# Fitting a minibinder to an OsmC family protein

The site on this Streptosporangiaceae OsmC family protein posed a mixed chemical problem: a strand edge offering backbone hydrogen bonds, beside helices bearing small, nonpolar and charged residues. All structures and outcomes here were computed, not measured, and real binding may differ.

Target: MTSRALSPPVELLLAALGGCNIVTVEPLTAQRGHRMVRLAMTVQAEKIEASRLGPITISYDVELPEGDEKAAEVLRAVAHRVEERYCTVSRALREKTEVGLELP

Starting binder: SEIVRVKMTLTEEKADKLDKLLKKIEKEIEEEGEEDEEAIEEKIAAYLMSHGSEFFPLVEVEVEVEG

This is the structural model for those sequences.
Amino acid sequence: MTSRALSPPVELLLAALGGCNIVTVEPLTAQRGHRMVRLAMTVQAEKIEASRLGPITISYDVELPEGDEKAAEVLRAVAHRVEERYCTVSRALREKTEVGLELP
Amino acid sequence: SEIVRVKMTLTEEKADKLDKLLKKIEKEIEEEGEEDEEAIEEKIAAYLMSHGSEFFPLVEVEVEVEG
């Protein structure tokens, strides 16, 4: 595997979000009986100001099993449940989990 | 404006490893008496969320910046 080091904090945030989703979506889809031939995703966001992040988009790039007519429907359902209910990082962002600051 | 993209890939080999772990976890849940499919899914998801250090290394990551 070759990849650029994740040094900017935004890249780390997007990687945490993507990783949280993909490592849950694949096995839960497989548990429903639908093994993807290839599963990839892209987490994308625009920096709209020097210190502000715009909307985050998760996109899946999948190769489905030949002859498995239900695979796409199952993938979509599982991906929605993971993003909405199971992924801690997705929920923290969507629900705006508070970040407190305690200074000396 | 700057667009940041993080692409993540779970290869077939690495997905096989996840699937084997999944089957073991599912069996343990069922042996504890849970038969409801939705409840089993929720317990598997909870396990995956609490053991992230075992799974994140399986994912290939690429970063692209545009703009």
């Amino acid at each position: 595997m070759t990849s650029r080091a994740l040094s900017p904090p935004v890249e780390l945030l997007l990687a945490a979000l993507g990783g949280c989703n993909i490592v849950t979506v694949e096995p839960l889809t497989a548990q429903r009986g639908h093994r993807m031939v290839r599963l990839a995703m892209t987490v994308q966001a625009e920096k709209i100001e020097a210190s502000r992040l715009g909307p985050i988009t998760i996109s899946y790039d999948v190769e489905l099993p030949e002859g498995d007519e239900k695979a796409a429907e199952v993938l979509r359902a599982v991906a929605h449940r993971v993003e909405e209910r199971y992924c801690t990082v997705s929920r923290a962002l969507r629900e705006k989990t508070e970040v407190g600051l305690e200074l000396p | 404006s700057e667009i940041v993209r993080v692409k993540m890939t779970l290869t077939e080999e690495k997905a096989d490893k996840l699937d084997k772990l999944l089957k073991k976890i599912e069996k343990e849940i069922e042996e504890e008496g849970e038969e409801d499919e939705e409840a089993i899914e929720e317990k598997i998801a909870a396990y995956l969320m609490s053991h992230g250090s075992e799974f994140f290394p399986l994912v290939e990551v690429e970063v692209e910046v545009e703009g």

The 67-residue binder paired its first strand with the target's strand edge and laid two helices across the neighbouring surface. It served as the first working design. Residues belong to the binder unless marked as the target's.

## Step 1: Met8 to Ala, Asp19 to Gln, Ala45 to Val, Phe56 to Leu

These replacements rendered the binder less sticky in the prediction and were dropped. On the first strand, Met8 had touched target Ala15, Gly18, Gly19 and Met41. Alanine kept the backbone pairing but packed only against target Gly18, probably leaving a hollow unfilled. Leu56 lost target Cys20.

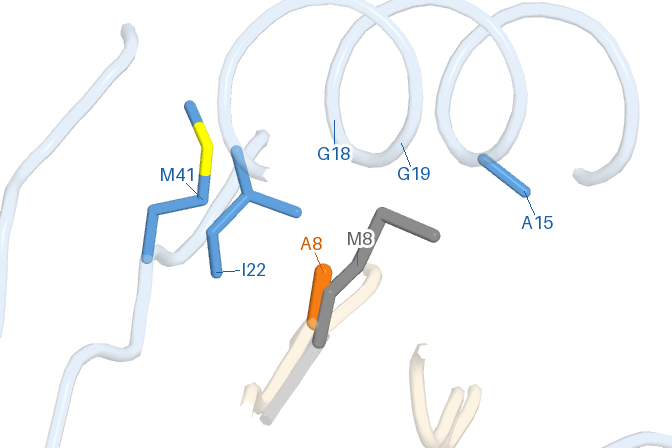
Met8 (gray, old) to Ala (orange, new), with target Ala15, Gly18, Gly19 and Met41 in blue. Only one of the repeated predictions is pictured each time, with dashes for its possible hydrogen bonds; the discussion ignores those that don't recur across predictions.

## Step 2: Glu2 to Thr, Glu37 to Lys, Leu48 to Met, Val59 to Leu

This set compromised predicted affinity and was discarded. The binder shifted, with Val4 pairing to target Val43 instead of Ala45, suggesting a slipped strand register. On the second helix, Lys37 reversed a charge and gave up the salt bridge to target Arg32.

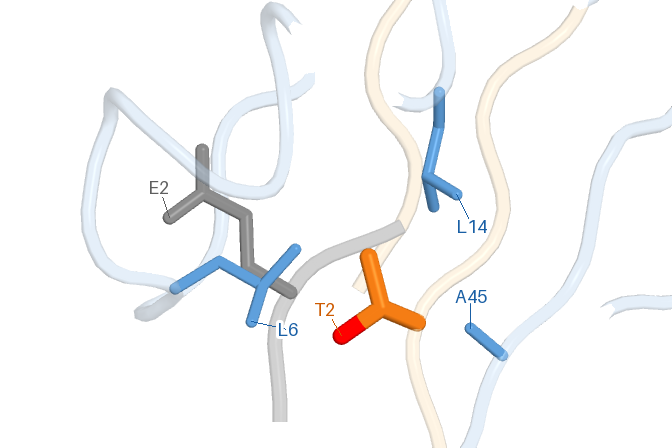
Glu2 to Thr near target Leu6, Leu14 and Ala45, with the old binder laid onto the new pose.

## Step 3: Ile44 to Met, Gly67 to Gln

After these replacements, predicted affinity was higher, and both entered the working design. Met44, on the second helix, lay against target Leu28 and Gln31 as isoleucine had, while position 67 made no lasting contact either way. Flexible methionine may have fitted more comfortably, but the contacts did not explain the gain.

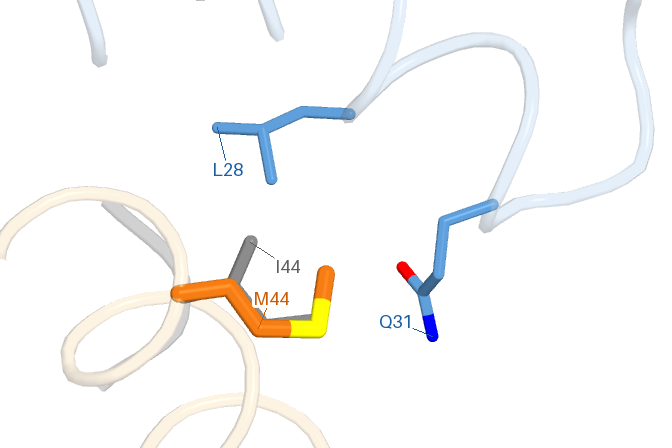
Ile44 to Met beside target Leu28 and Gln31.

## Step 4: Glu26 to Phe, Glu42 to Ile, Met49 to Phe, Phe56 to Trp

The modelled binder became far less sticky, so none was kept. Nonpolar side chains removed Glu26's hydrogen bond to target Gln31 and Glu42's salt bridge to target Arg85. Phe49 added target Thr24, and Trp56 reached nothing new. The extra bulk apparently could not repay the lost polar pairings.

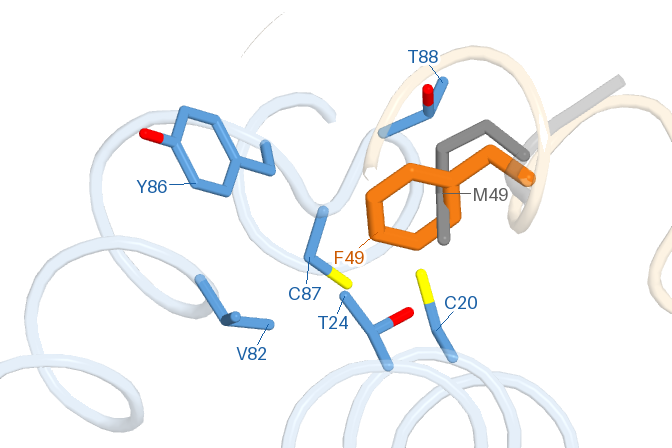
Met49 to Phe among target Cys20, Thr24, Tyr86 and Cys87.

## Step 5: Glu38 to Leu, Ala45 to Gly, Phe56 to Thr

These second-helix replacements weakened computed affinity and were set aside. Leu38 reached target Arg81, but Gly45 lost target Tyr86, and Thr56 left target Ala15 and Gly19. The smaller residues probably covered too little surface, and glycine may also have loosened the helix.

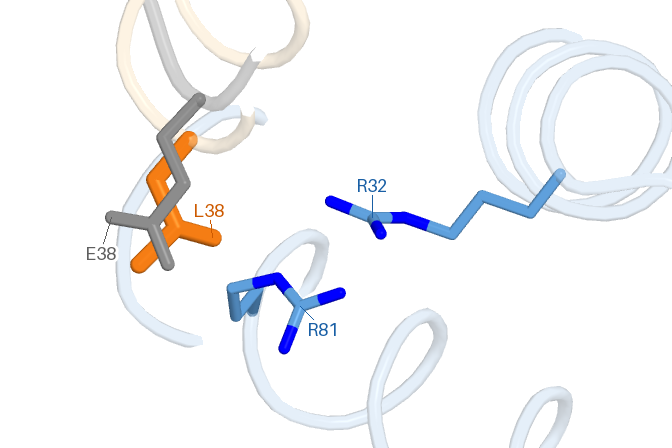
Glu38 to Leu near target Arg32 and Arg81.

## Step 6: Glu12 to Asp, Glu37 to Asp, Glu41 to Ile

After this step, expected affinity was lower, and the working design stood. Glu41 had bridged target Arg32 and Arg81 and hydrogen-bonded to target Tyr86; isoleucine merely rested against that tyrosine. Asp37 kept its charge yet lost target Arg32, suggesting that reach mattered too. Asp12 gained a salt bridge to target Arg35.

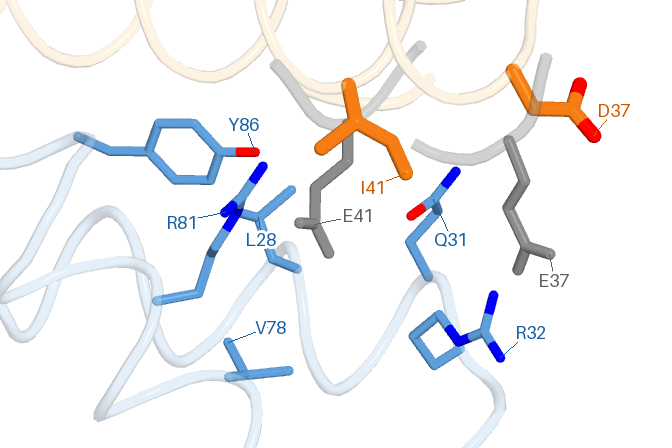
Glu41 to Ile and Glu37 to Asp near target Arg32, Arg81 and Tyr86.

## Step 7: Glu2 to Tyr, Glu37 to Ser, Glu62 to Arg

This combination made the modelled binder less sticky and was dropped. Tyr2 gained target Val10, Glu11 and Leu53, but the pose moved and its backbone partner switched from target Lys47 to Ala45. Ser37 lost target Arg32. As in step 2, strand slippage and the missing salt bridge were both plausible causes.

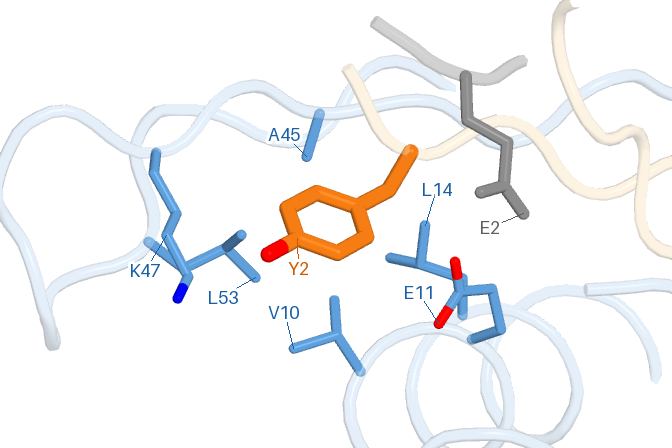
Glu2 to Tyr near target Val10, Glu11, Lys47 and Leu53, with the old binder laid onto the new pose.

## Step 8: Val6 to His, Ala15 to Arg, Glu26 to Gln

The replacements compromised predicted affinity and were not retained. His6 traded nonpolar contact with target Leu14 for a hydrogen bond to target Glu11. On the first helix, Arg15 paired with target Glu26 but sat near target Arg35, which lost its bridge to Asp16, possibly through repulsion between the arginines.

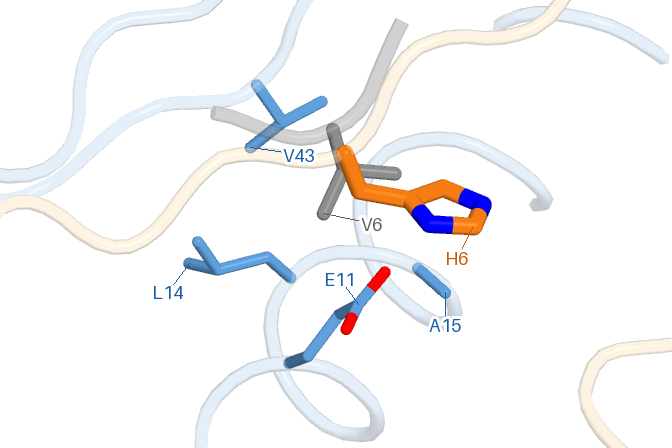
Val6 to His beside target Glu11, Leu14, Ala15 and Val43.

## Step 9: Lys7 to His, Asp19 to Asn, Glu30 to Lys, Gly52 to Leu

Afterwards, computed affinity was higher, and all four were carried forward. His7 hydrogen-bonded to target Thr42, which lysine had only grazed. Asn19 surrendered a salt bridge to target Arg35 but turned a like-charge encounter with target Glu26 into a hydrogen bond. Leu52 covered target Cys20 and Val23, beyond glycine's reach. Any of these could have helped; Lys30 made no stable contact.

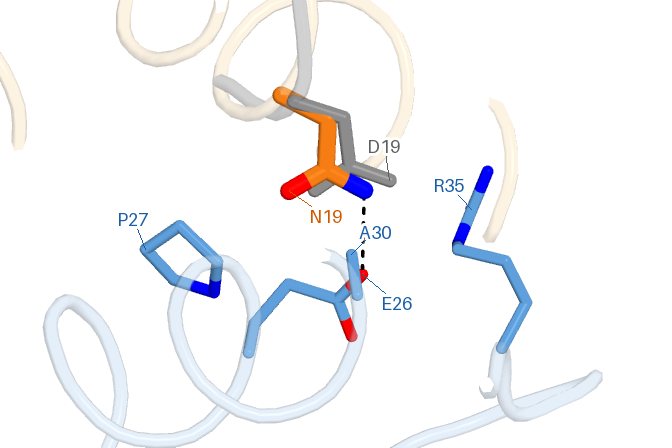
Asp19 to Asn near target Glu26 and Arg35.

## Step 10: Glu41 to Arg, Val59 to Tyr

This pair left the binder far less sticky in the prediction and was rejected. Arg41 erased the salt bridges to target Arg32 and Arg81 and placed positive charge beside the former, a likely source of repulsion. In the loop, Tyr59 lost valine's contact with target Ile22.

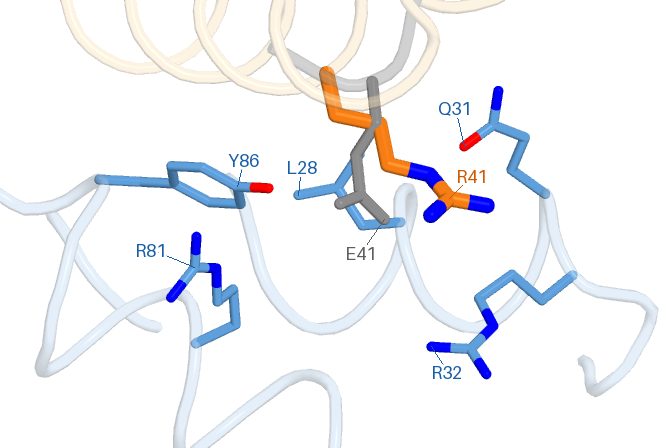
Glu41 to Arg among target Arg32, Arg81 and Tyr86.

## Step 11: Met8 to Leu, Lys23 to Glu, Met49 to Gln

These replacements boosted predicted affinity and joined the working design. Met49 had rested on target Cys20 and Cys87. Glutamine hydrogen-bonded to target Thr24 and Thr88, including the latter's backbone, so an amide seemed to suit this polar spot. Leu8 touched less than methionine but retained target Gly18 and Met41. Position 23 stayed outside the interface.

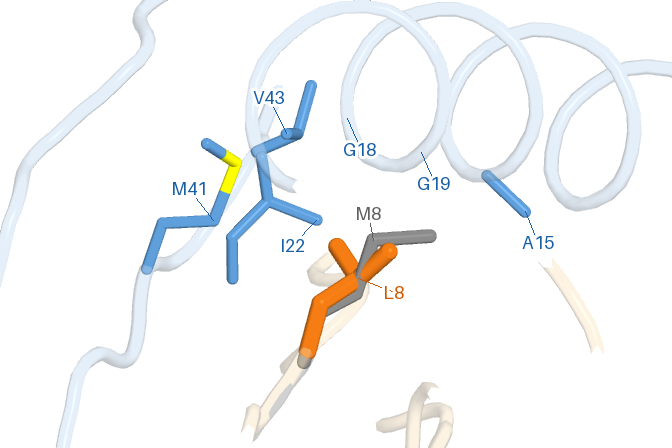
Met8 to Leu beside target Gly18 and Met41.

## Step 12: Val4 to Ile, His7 to Lys, Glu26 to Met, Leu48 to Ile

After this set, expected affinity was about the same, and the working design was unchanged. Ile4 still met target Val10 and Leu14, and Ile48 still met target Thr24 and Pro27. Lys7 lost the hydrogen bond to target Thr42, perhaps offset by Met26 settling against target Gln31.

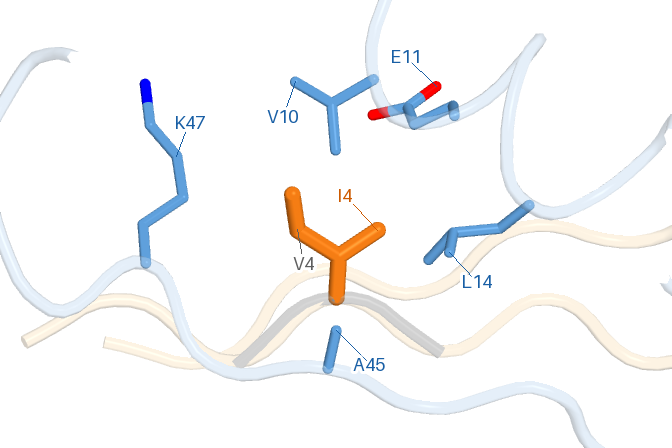
Val4 to Ile near target Val10, Leu14 and Lys47.

## Step 13: Val4 to Gly, Leu10 to Tyr, Asp16 to Glu, Phe55 to Tyr

The modelled binder was far less sticky, and the set was discarded. Gly4 kept its backbone bond to target Ala45 but abandoned target Val10, Glu11 and Leu14, probably making the strand floppier too. Glu16 lost the salt bridge to target Arg35, while both tyrosines preserved their predecessors' contacts.

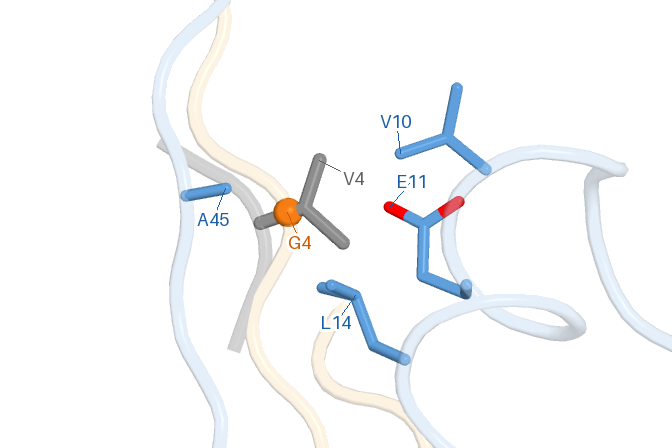
Val4 to Gly near target Val10, Glu11, Leu14 and Ala45.

## Step 14: Leu8 to Phe, Lys17 to Glu, Phe55 to Leu

This combination reduced predicted affinity and was dropped. Phe8 added target Ala15 and Val43, Leu55 stayed on target Val23, and Glu17 had no regular partner. Thr9 lost target Ala40, hinting that the neighbouring ring disturbed the strand.

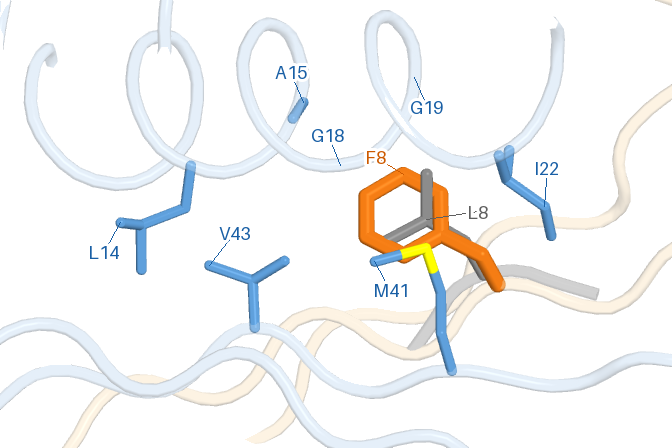
Leu8 to Phe among target Ala15, Gly18, Met41 and Val43.

## Step 15: Leu8 to Phe, Glu42 to Lys, Phe55 to Ile

After these replacements, computed affinity was lower, and none was kept. Phe8 again spread over more target surface while Thr9 lost target Ala40. Ile55 retained target Val23. Lys42 forfeited the salt bridge to target Arg85, so the ring could not be blamed alone.

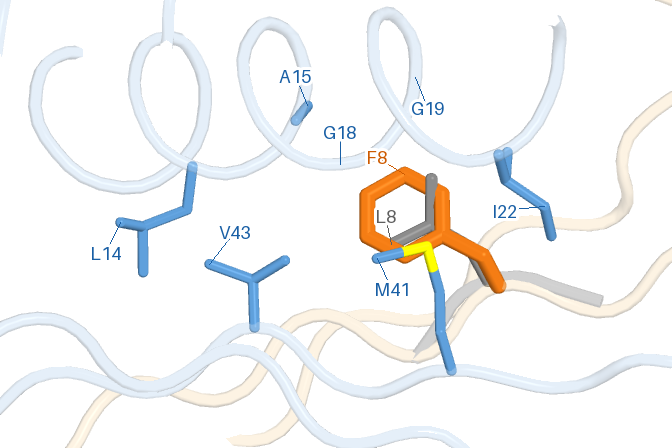
Leu8 to Phe among target Gly18, Gly19, Ile22 and Met41.

## Step 16: Leu8 to Tyr, Leu18 to Asn, Leu48 to Lys, Phe55 to Tyr

This set rendered the binder far less sticky in the prediction and was rejected. The binder could not be placed reliably, leaving its new contacts unknown. Leu8 had faced target Gly18 and Met41, and the other three had covered the patch around target Val23 and Pro27. Adding polarity to all four plausibly disrupted that nonpolar face.

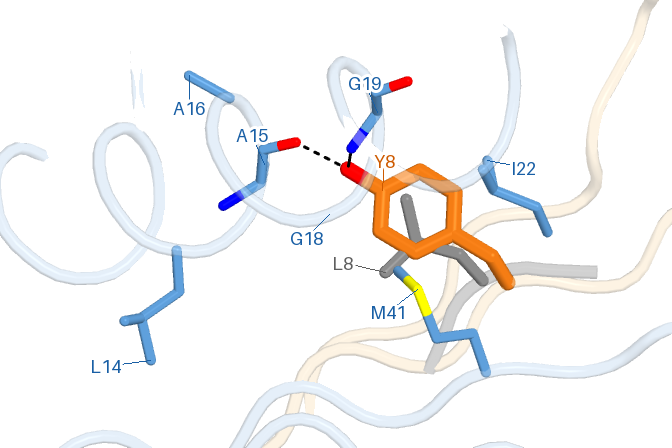
Leu8 to Tyr with target Ala15, Gly18, Gly19 and Met41.

## The resulting design

The best design came from step 11, combined the replacements from steps 3, 9 and 11, and was predicted to bind far better than the start.

Final binder: SEIVRVHLTLTEEKADKLNKLLEKIEKEIKEEGEEDEEAIEEKMAAYLQSHLSEFFPLVEVEVEVEQ

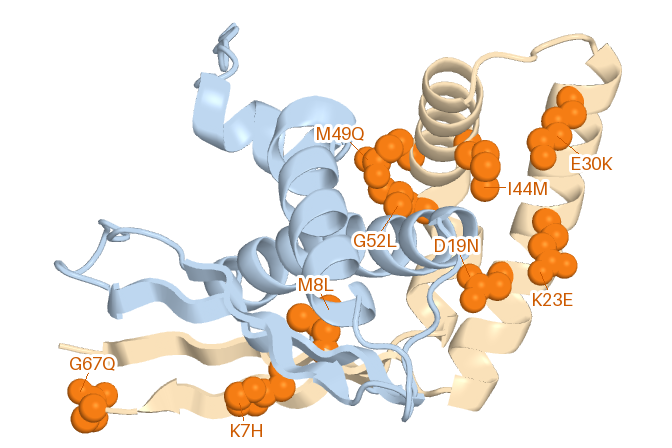
The final complex, with the target pale blue, the binder pale orange and changed side chains as orange spheres.

## What this target wants

Because replacements always came in groups, individual preferences remained inferences. The predictions favored a first strand held in register, with branched nonpolar residues at 4 and 6, histidine at 7 and a medium-sized aliphatic residue at 8. On the helices they favored nonpolar side chains at 18, 44, 48 and 52, phenylalanines at 55 and 56, and neutral amides at 19 and 49. The target's arginines were best met by Asp16, Glu37, Glu41 and Glu42.

The predictions disfavored sets that put glycine at 4 or 45, placed alanine or a ring at 8, shifted the strand pairing, or introduced positive charge beside the target's arginines.